The target is the chemotaxis protein CheX from Planctomycetota, possibly a single domain of it.

Target sequence: MTIDEQTLQQVVSDVCTGMLGLELEPSEHSGCDESDALSAVIRISGDWDSLIQVLTPRRTAVAIASNMFAMSEEELSEAEIRDAVGEIVNMVGGNLKGIVEGDSALSLPCVGECVGAAPFDSTFNGLMVSNRCQGDPLIVRVLDRTVYT

Starting binder, a 64-residue minibinder: MLEVFREQAKRLFRIIYDKVKNPEDREKKYEVRKKNIRNYFGKKGYSDEEIEKMIKEVLEEVES

Co-folded model of the target and the binder:
Amino acid sequence: MTIDEQTLQQVVSDVCTGMLGLELEPSEHSGCDESDALSAVIRISGDWDSLIQVLTPRRTAVAIASNMFAMSEEELSEAEIRDAVGEIVNMVGGNLKGIVEGDSALSLPCVGECVGAAPFDSTFNGLMVSNRCQGDPLIVRVLDRTVYT
Amino acid sequence: MLEVFREQAKRLFRIIYDKVKNPEDREKKYEVRKKNIRNYFGKKGYSDEEIEKMIKEVLEEVES
């Protein structure tokens, strides 16, 4: 089964709106200021092999963390802000894993400020959805590495 | 279906369990999360019984 933009958008909505109660609006612009952005990447391996990235400016990450942990922004640590972005990518990955056929496994997420590194650099031209989450950008990208049959 | 979302709910409740040590504060934060889940999955057509069973099972697992 092939993941398309509609499916990816629905998965992101299920995670952000469904589980977390965040406001989410699809966006036509996929820009994110990389200078303050956080990137979380997770790998699905096995019968389906993919990398999944969630990319947010820091202000989005703070808003998500505040909501996810039910804490004020002033109470959040740097680790909690990073953990929140990691949990988003983990939930998105888990949903995608549940949709695809075959046996597969999720990695642990890797969260950092190394935005724009390959394969998710400025040359990326794969599956992607853009939203405004709590008013600020939330970008999700998927690189399907499976050799097709 | 609801099984896929069950694992996600468990992860979110476990985050609250791990982060919020005061039992009264923890219960308040659980109630916020329960409200979100009920509202969203009620709109998707899951019955109240299905949703409440999932929440109960998940919290039992988190706190075990």

The site is mostly helical. On the target, Met19, Leu20, Met68, Phe69 and Met91 form a hydrophobic patch, bordered by the acidic Asp14, Glu80 and Glu87 and the polar Asn67 and Asn95. The binder meets it with its first two helices. All structures and binding effects described here come from computation, not measurement.

## Variant 1: K19E

Binder Lys19, in helix 1, forms a salt bridge with target Glu80. With glutamate in its place, predicted affinity decreases. The variant cannot be placed reliably on the target, plausibly because an attraction has become a repulsion between two acids. The starting binder remains the working design.

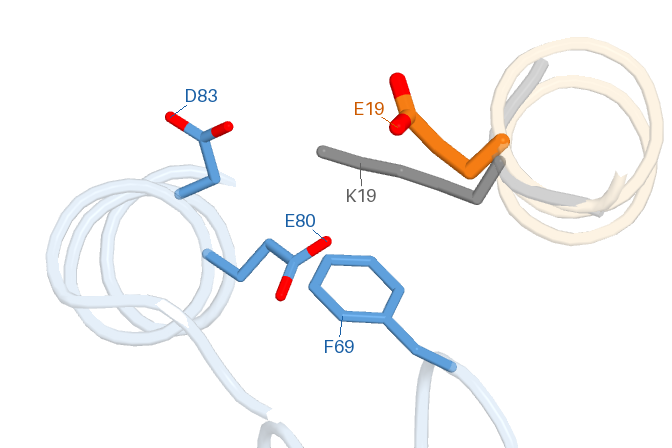
K19E is overlaid on the earlier pose near target Phe69, Glu80 and Asp83, with the old side chain gray, the new one orange and target residues blue. Throughout, dashed lines are the polar contacts of just the one model drawn; only those that persist from model to model count as bonds in the text.

## Variant 2: K29R

Binder Lys29, in helix 2, rests against target Ala70 and hydrogen-bonds to its backbone. Arginine leaves predicted affinity about the same. It reproduces both interactions, as another long, basic side chain might, and is not carried forward.

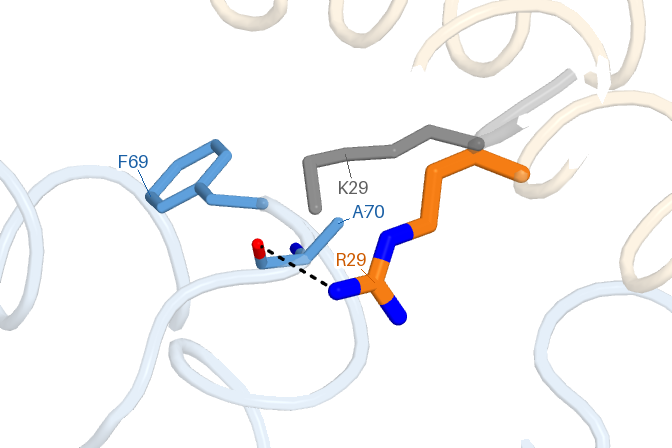
K29R is shown beside target Phe69 and Ala70.

## Variant 3: L12W

Binder Leu12, in helix 1, sits against target Met19, Leu20 and Met91. The tryptophan variant comes out behind in the prediction, and its binding position is uncertain. The double ring is probably too bulky for this part of the patch. Leucine stays.

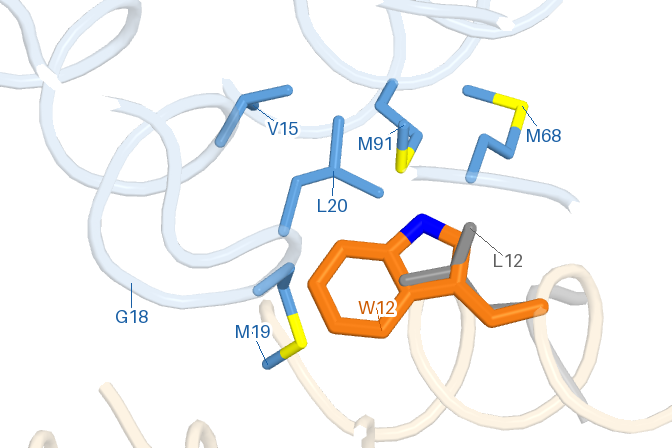
L12W is overlaid on the earlier pose among target Met19, Leu20, Met68 and Met91.

## Variant 4: K29T

This mutation shortens binder Lys29, the hydrogen-bond partner of target Ala70, to threonine. Predicted affinity is essentially unchanged. Threonine still touches Ala70 but loses the bond, which suggests that the bond contributes little. The working design keeps lysine.

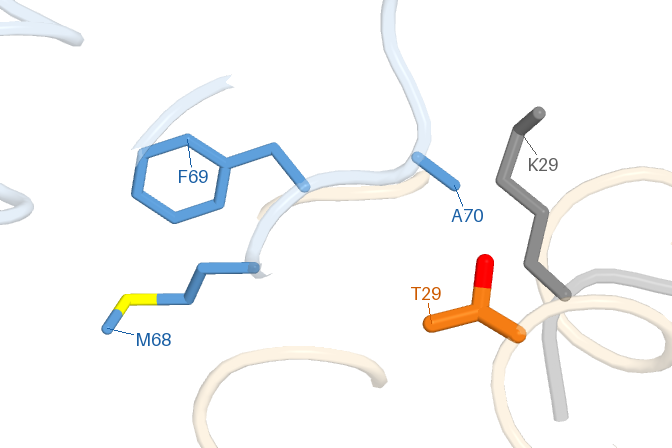
K29T appears with target Met68, Phe69 and Ala70.

## Variant 5: A9L

Binder Ala9, in helix 1, only grazes target Met19. Leucine makes no clear difference to predicted affinity. It makes fuller contact with Met19, but extra hydrophobic surface here apparently adds little, and it is not adopted.

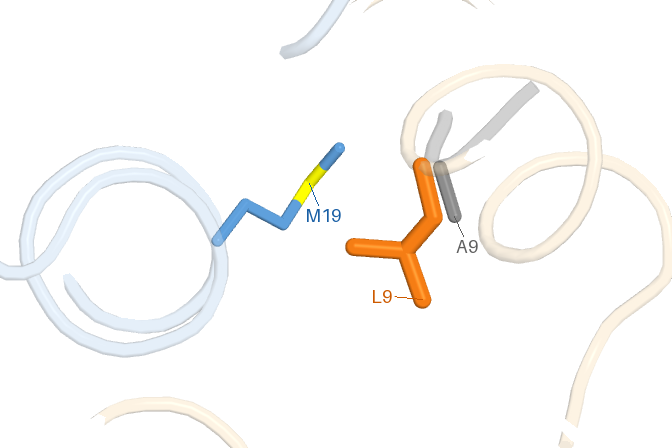
A9L is shown next to target Met19.

## Variant 6: F41K

Binder Phe41, in helix 2, lies against target Met19. The lysine variant comes out about level in the prediction. Lysine has no lasting contact with the target, so the ring seems dispensable in the starting binder. The working design is unchanged.

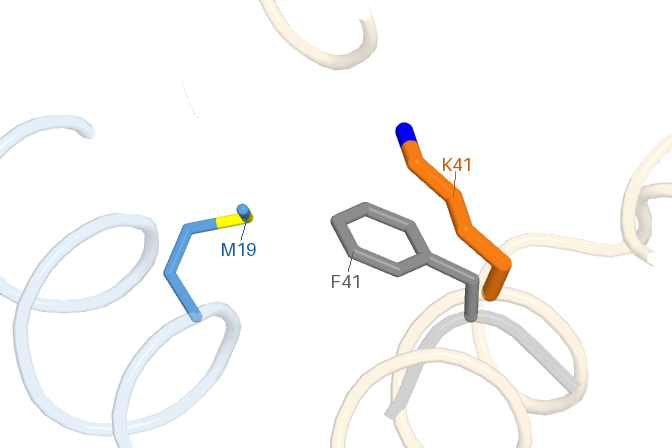
F41K is drawn with target Met19.

## Variant 7: M54V

Binder Met54 lies in helix 3 and makes no consistent contact with the target. With valine there, predicted affinity rises sharply, and M54V enters the working design.

Valine stays clear of the target too, but contacts shift elsewhere. Binder Val4 reaches target Gly98, binder Arg11 meets target Met91, and binder Lys19 pairs with target Asp83, while binder Leu12 leaves target Leu20. The smaller side chain may alter how the binder's helices settle together, though the contacts do not establish a cause.

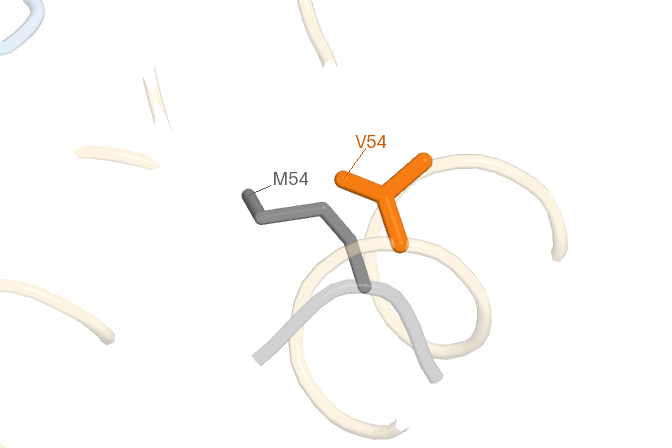
M54V is shown with no target residue close enough to draw.

## Variant 8: N36Q

In the working design, binder Asn36 in helix 2 hydrogen-bonds to the backbone of target Thr17 and Gly18. Glutamine is expected to reduce affinity greatly. It touches target Gly21 instead of making those bonds, and binder Val20 loses target Phe69 and Ala70. The extra methylene probably carries the amide past its partners, so asparagine stays.

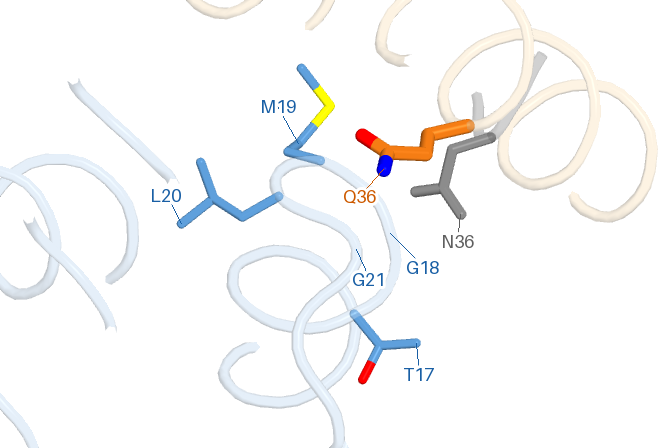
N36Q is shown along the target stretch from Thr17 to Gly21.

## Variant 9: K29Y

Binder Lys29 now hydrogen-bonds to the backbone of target Asn67 and leans on target Met68. With tyrosine, predicted affinity falls. The ring touches target Ala70 instead, and the contacts gained with M54V disappear. Since threonine did without a hydrogen bond, albeit in the starting binder, rigid bulk is a likelier cause than the lost bond. Lysine is retained.

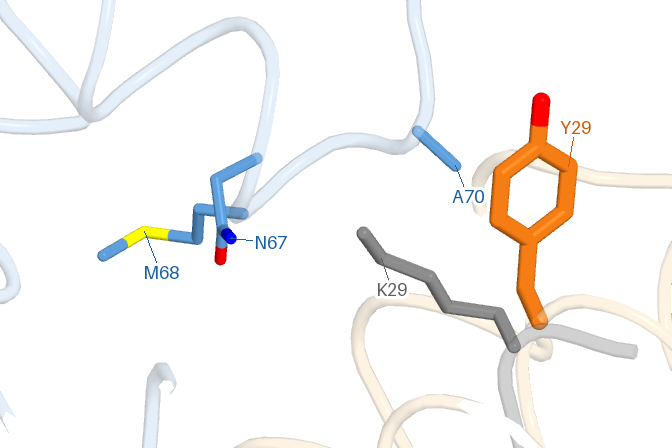
K29Y appears beside target Asn67, Met68 and Ala70.

## Variant 10: F41Y

Binder Phe41, which now touches target Asp14, Gly18 and Met19, gains a hydroxyl. The variant is expected to be a much weaker binder and is set aside. Tyrosine keeps only Met19, and the contacts gained with M54V again vanish. Lysine was tolerated here earlier, so polarity alone is a poor explanation. A flexible chain may escape where a hydroxyl on a rigid ring cannot, or the position may matter more after M54V.

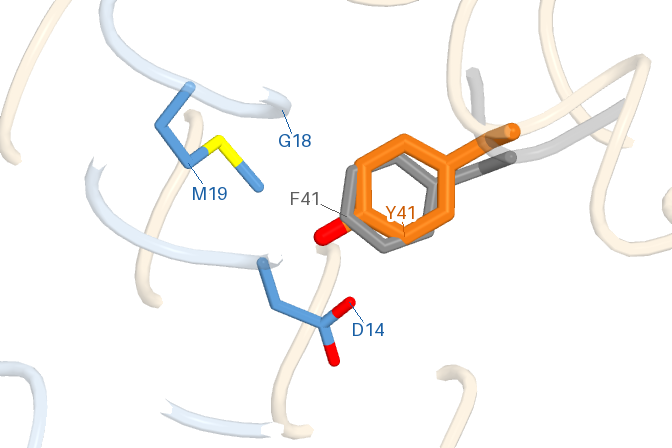
F41Y is shown with target Asp14, Gly18 and Met19.

## Variant 11: V20M

Binder Val20, in the loop after helix 1, touches target Phe69 and Ala70. Methionine comes out behind in the prediction. It holds Ala70 but loses Phe69, suggesting that a compact, branched side chain fits this edge better. Valine stays.

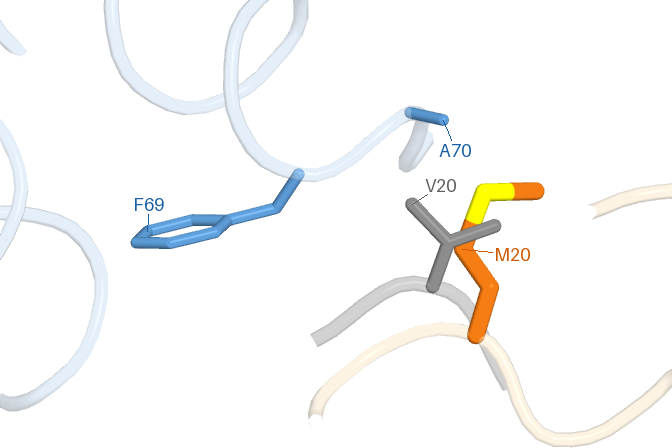
V20M is drawn beside target Phe69 and Ala70.

## Variant 12: K44E

Binder Lys44, in helix 2, forms a salt bridge with target Asp14. Reversing its charge decreases predicted affinity. Glutamate finds a hydrogen bond to target Gln10 but sits close to the negative Asp14, and the new bond probably cannot offset that repulsion. The working design keeps lysine.

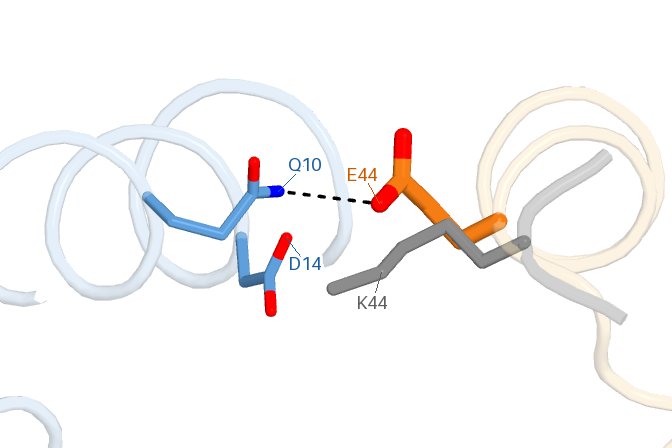
K44E is shown with target Gln10 and Asp14.

## Variant 13: Y40L

Binder Tyr40, in helix 2, hydrogen-bonds to target Gln10 and Asp14 and lies across Asp14, Thr17 and Gly18. With leucine, predicted affinity increases substantially, and Y40L joins M54V in the working design.

Leucine gives up the hydrogen bonds and nestles against target Asp14, Gly18 and Met19. Elsewhere, binder Met1 reaches target Asn95 and Gly98, and binder Leu12 regains target Leu20, while binder Val4, Gln8 and Arg11 lose contact with target Gly98, Met19 and Met91, respectively. A snug hydrophobic fit may be worth more here than exposed hydrogen bonds, which compete with water.

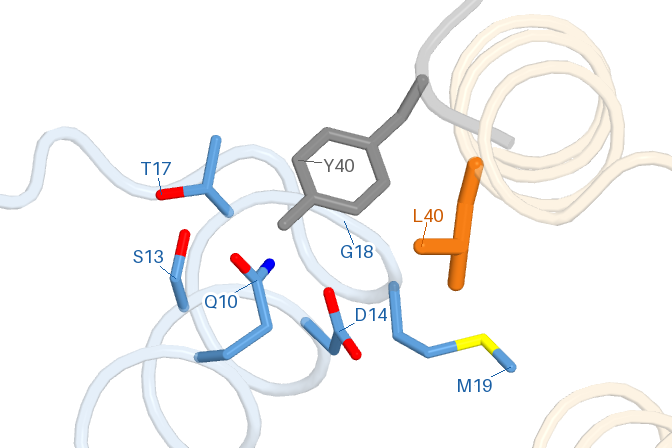
Y40L appears with target Gln10, Asp14, Thr17, Gly18 and Met19.

## Variant 14: Q8N

Binder Gln8, in helix 1, touches target Met91 and hydrogen-bonds to its backbone and to target Asn95. Shortening it to asparagine makes predicted affinity fall steeply. The Asn95 bond survives, but the backbone bond is lost, and binder Met1 leaves Asn95. Glutamine's reach seems necessary to serve both partners, and it is kept.

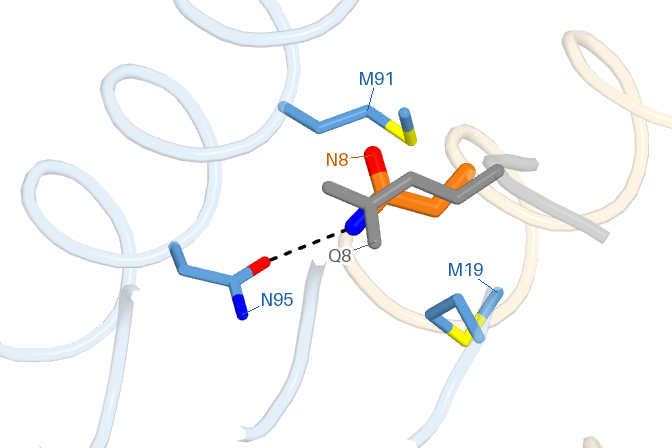
Q8N is shown with target Met19, Met91 and Asn95.

## Variant 15: F5V

Binder Phe5, in helix 1, now only brushes target Asp14, Met19 and Asn95. The valine variant comes out far behind in the prediction and is dropped. Valine does contact Met19, but binder Met1 loses target Asn95 and Gly98. The large ring may support the start of the helix in a way its light target contacts do not reveal.

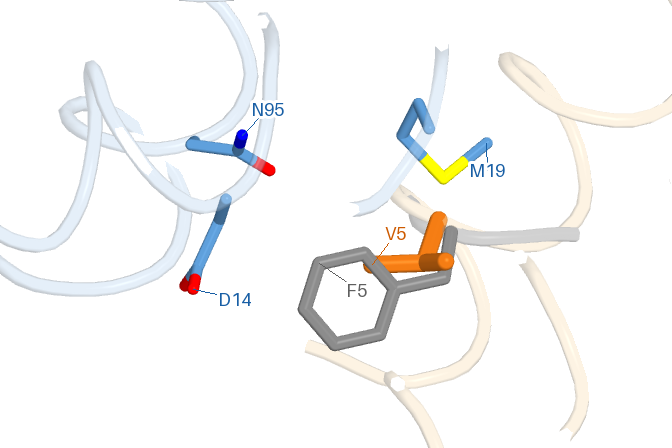
F5V is drawn near target Asp14, Met19 and Asn95.

## Variant 16: R11K

Binder Arg11, in helix 1, forms a salt bridge with target Glu87. With lysine, predicted affinity holds roughly steady. Lysine lies against Glu87 and preserves the bridge, so either positive side chain appears to serve. Arginine remains in the working design.

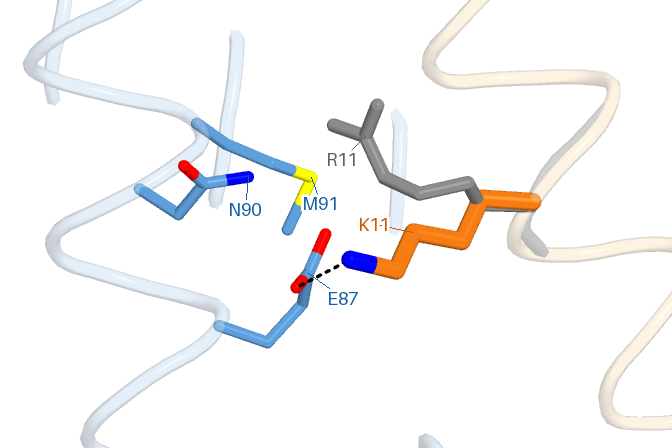
R11K is shown with target Glu87, Asn90 and Met91.

## Variant 17: R33Y

Binder Arg33, in helix 2, hydrogen-bonds to both the backbone and side chain of target Asn67. Tyrosine is expected to reduce affinity markedly. It rests on target Leu20 without either bond, and helix 1 rearranges its contacts, with binder Met1 and Val4 leaving target Asn95. Arginine's long reach and multiple donors probably help hold the pose, so it stays.

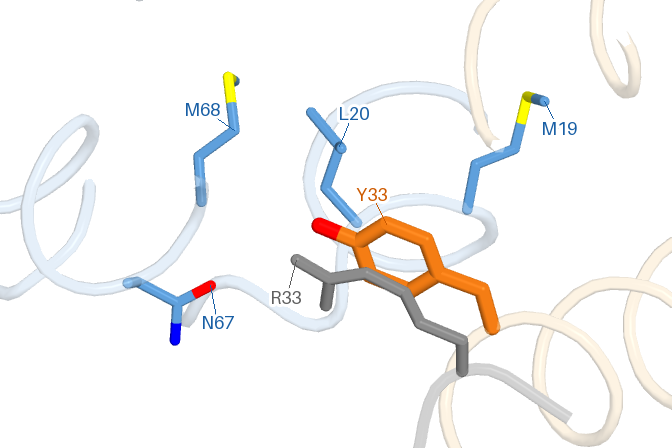
R33Y appears among target Met19, Leu20, Asn67 and Met68.

## Variant 18: F5W

Binder Phe5, lightly touching target Asp14, Met19 and Asn95, is enlarged to tryptophan. Predicted affinity hardly moves. Tryptophan skims the same residues, which, together with the valine result, suggests that this position benefits from a large ring. Phenylalanine is retained.

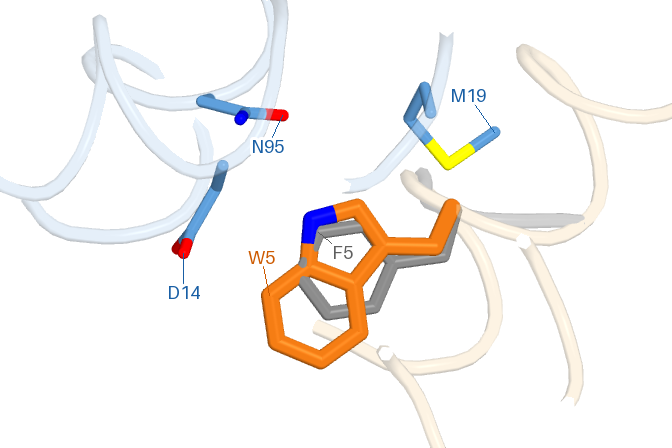
F5W is shown near target Asp14, Met19 and Asn95.

## Variant 19: V4K

Binder Val4, in helix 1, sits against target Asn95. The lysine variant is expected to be a far weaker binder and is not kept. Lysine touches target Gly94 as well as Asn95, but binder Met1 loses Asn95 and Gly98. A long, charged chain with no acidic partner may crowd the binder's N-terminus away from the target.

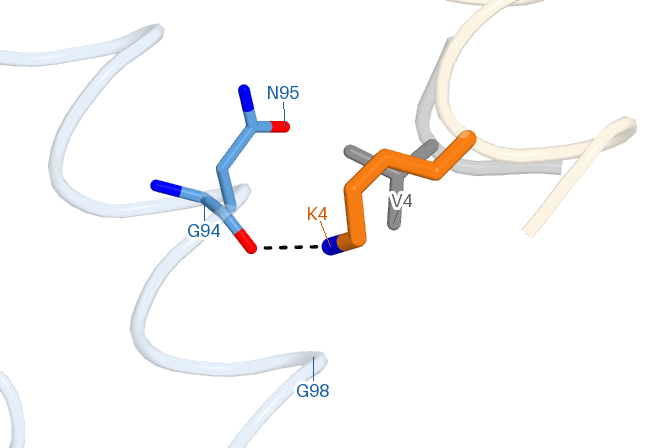
V4K is drawn with target Gly94, Asn95 and Gly98.

## The final design

The best design is the starting binder with Y40L+M54V. It comes out far ahead of the start in the prediction, and its interface is modelled with confidence.

Final sequence: MLEVFREQAKRLFRIIYDKVKNPEDREKKYEVRKKNIRNLFGKKGYSDEEIEKVIKEVLEEVES

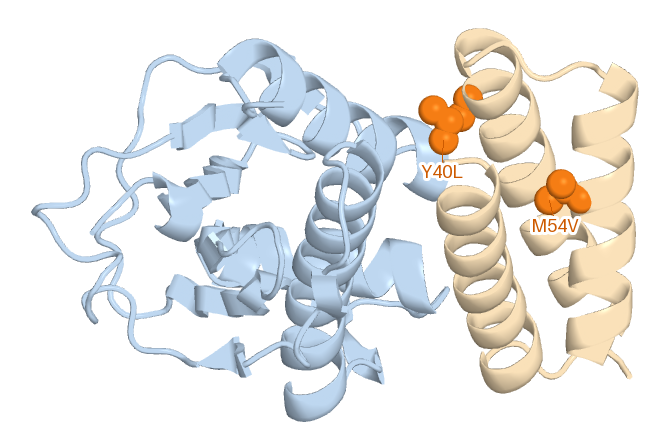
The final complex shows the target in pale blue and the binder in pale orange, with the side chains changed from the start as orange spheres.

## What this target wants from a binder

The predictions favor moderately sized hydrophobic side chains at the center. Binder Leu12 covers target Met19 and Leu20, binder Leu40 fits against target Gly18 and Met19, and binder Ile15, which was not varied, covers target Met68 and Phe69. Tryptophan at binder position 12 and tyrosine at 40 or 41 are disfavored.

Around the center, they favor positive charges at binder positions 11, 19 and 44, facing target Glu87, Glu80 and Asp14. Lysine or arginine serves at 11, while glutamate at 19 or 44 lowers predicted affinity. Hydrogen-bonding side chains need the appropriate reach: binder Gln8 for target Met91 and Asn95, binder Arg33 for target Asn67 and, judging from its contacts before Y40L, binder Asn36 for the target backbone at Thr17 and Gly18.

At the binder's edges, the predictions favor valine over lysine at 4, valine over methionine at 20, and a large aromatic ring at 5. Position 29 tolerates lysine, arginine or threonine in the starting binder, but tyrosine is best avoided. Valine is strongly favored over methionine at 54, away from the target, so the binder's own structure deserves attention alongside its contacts.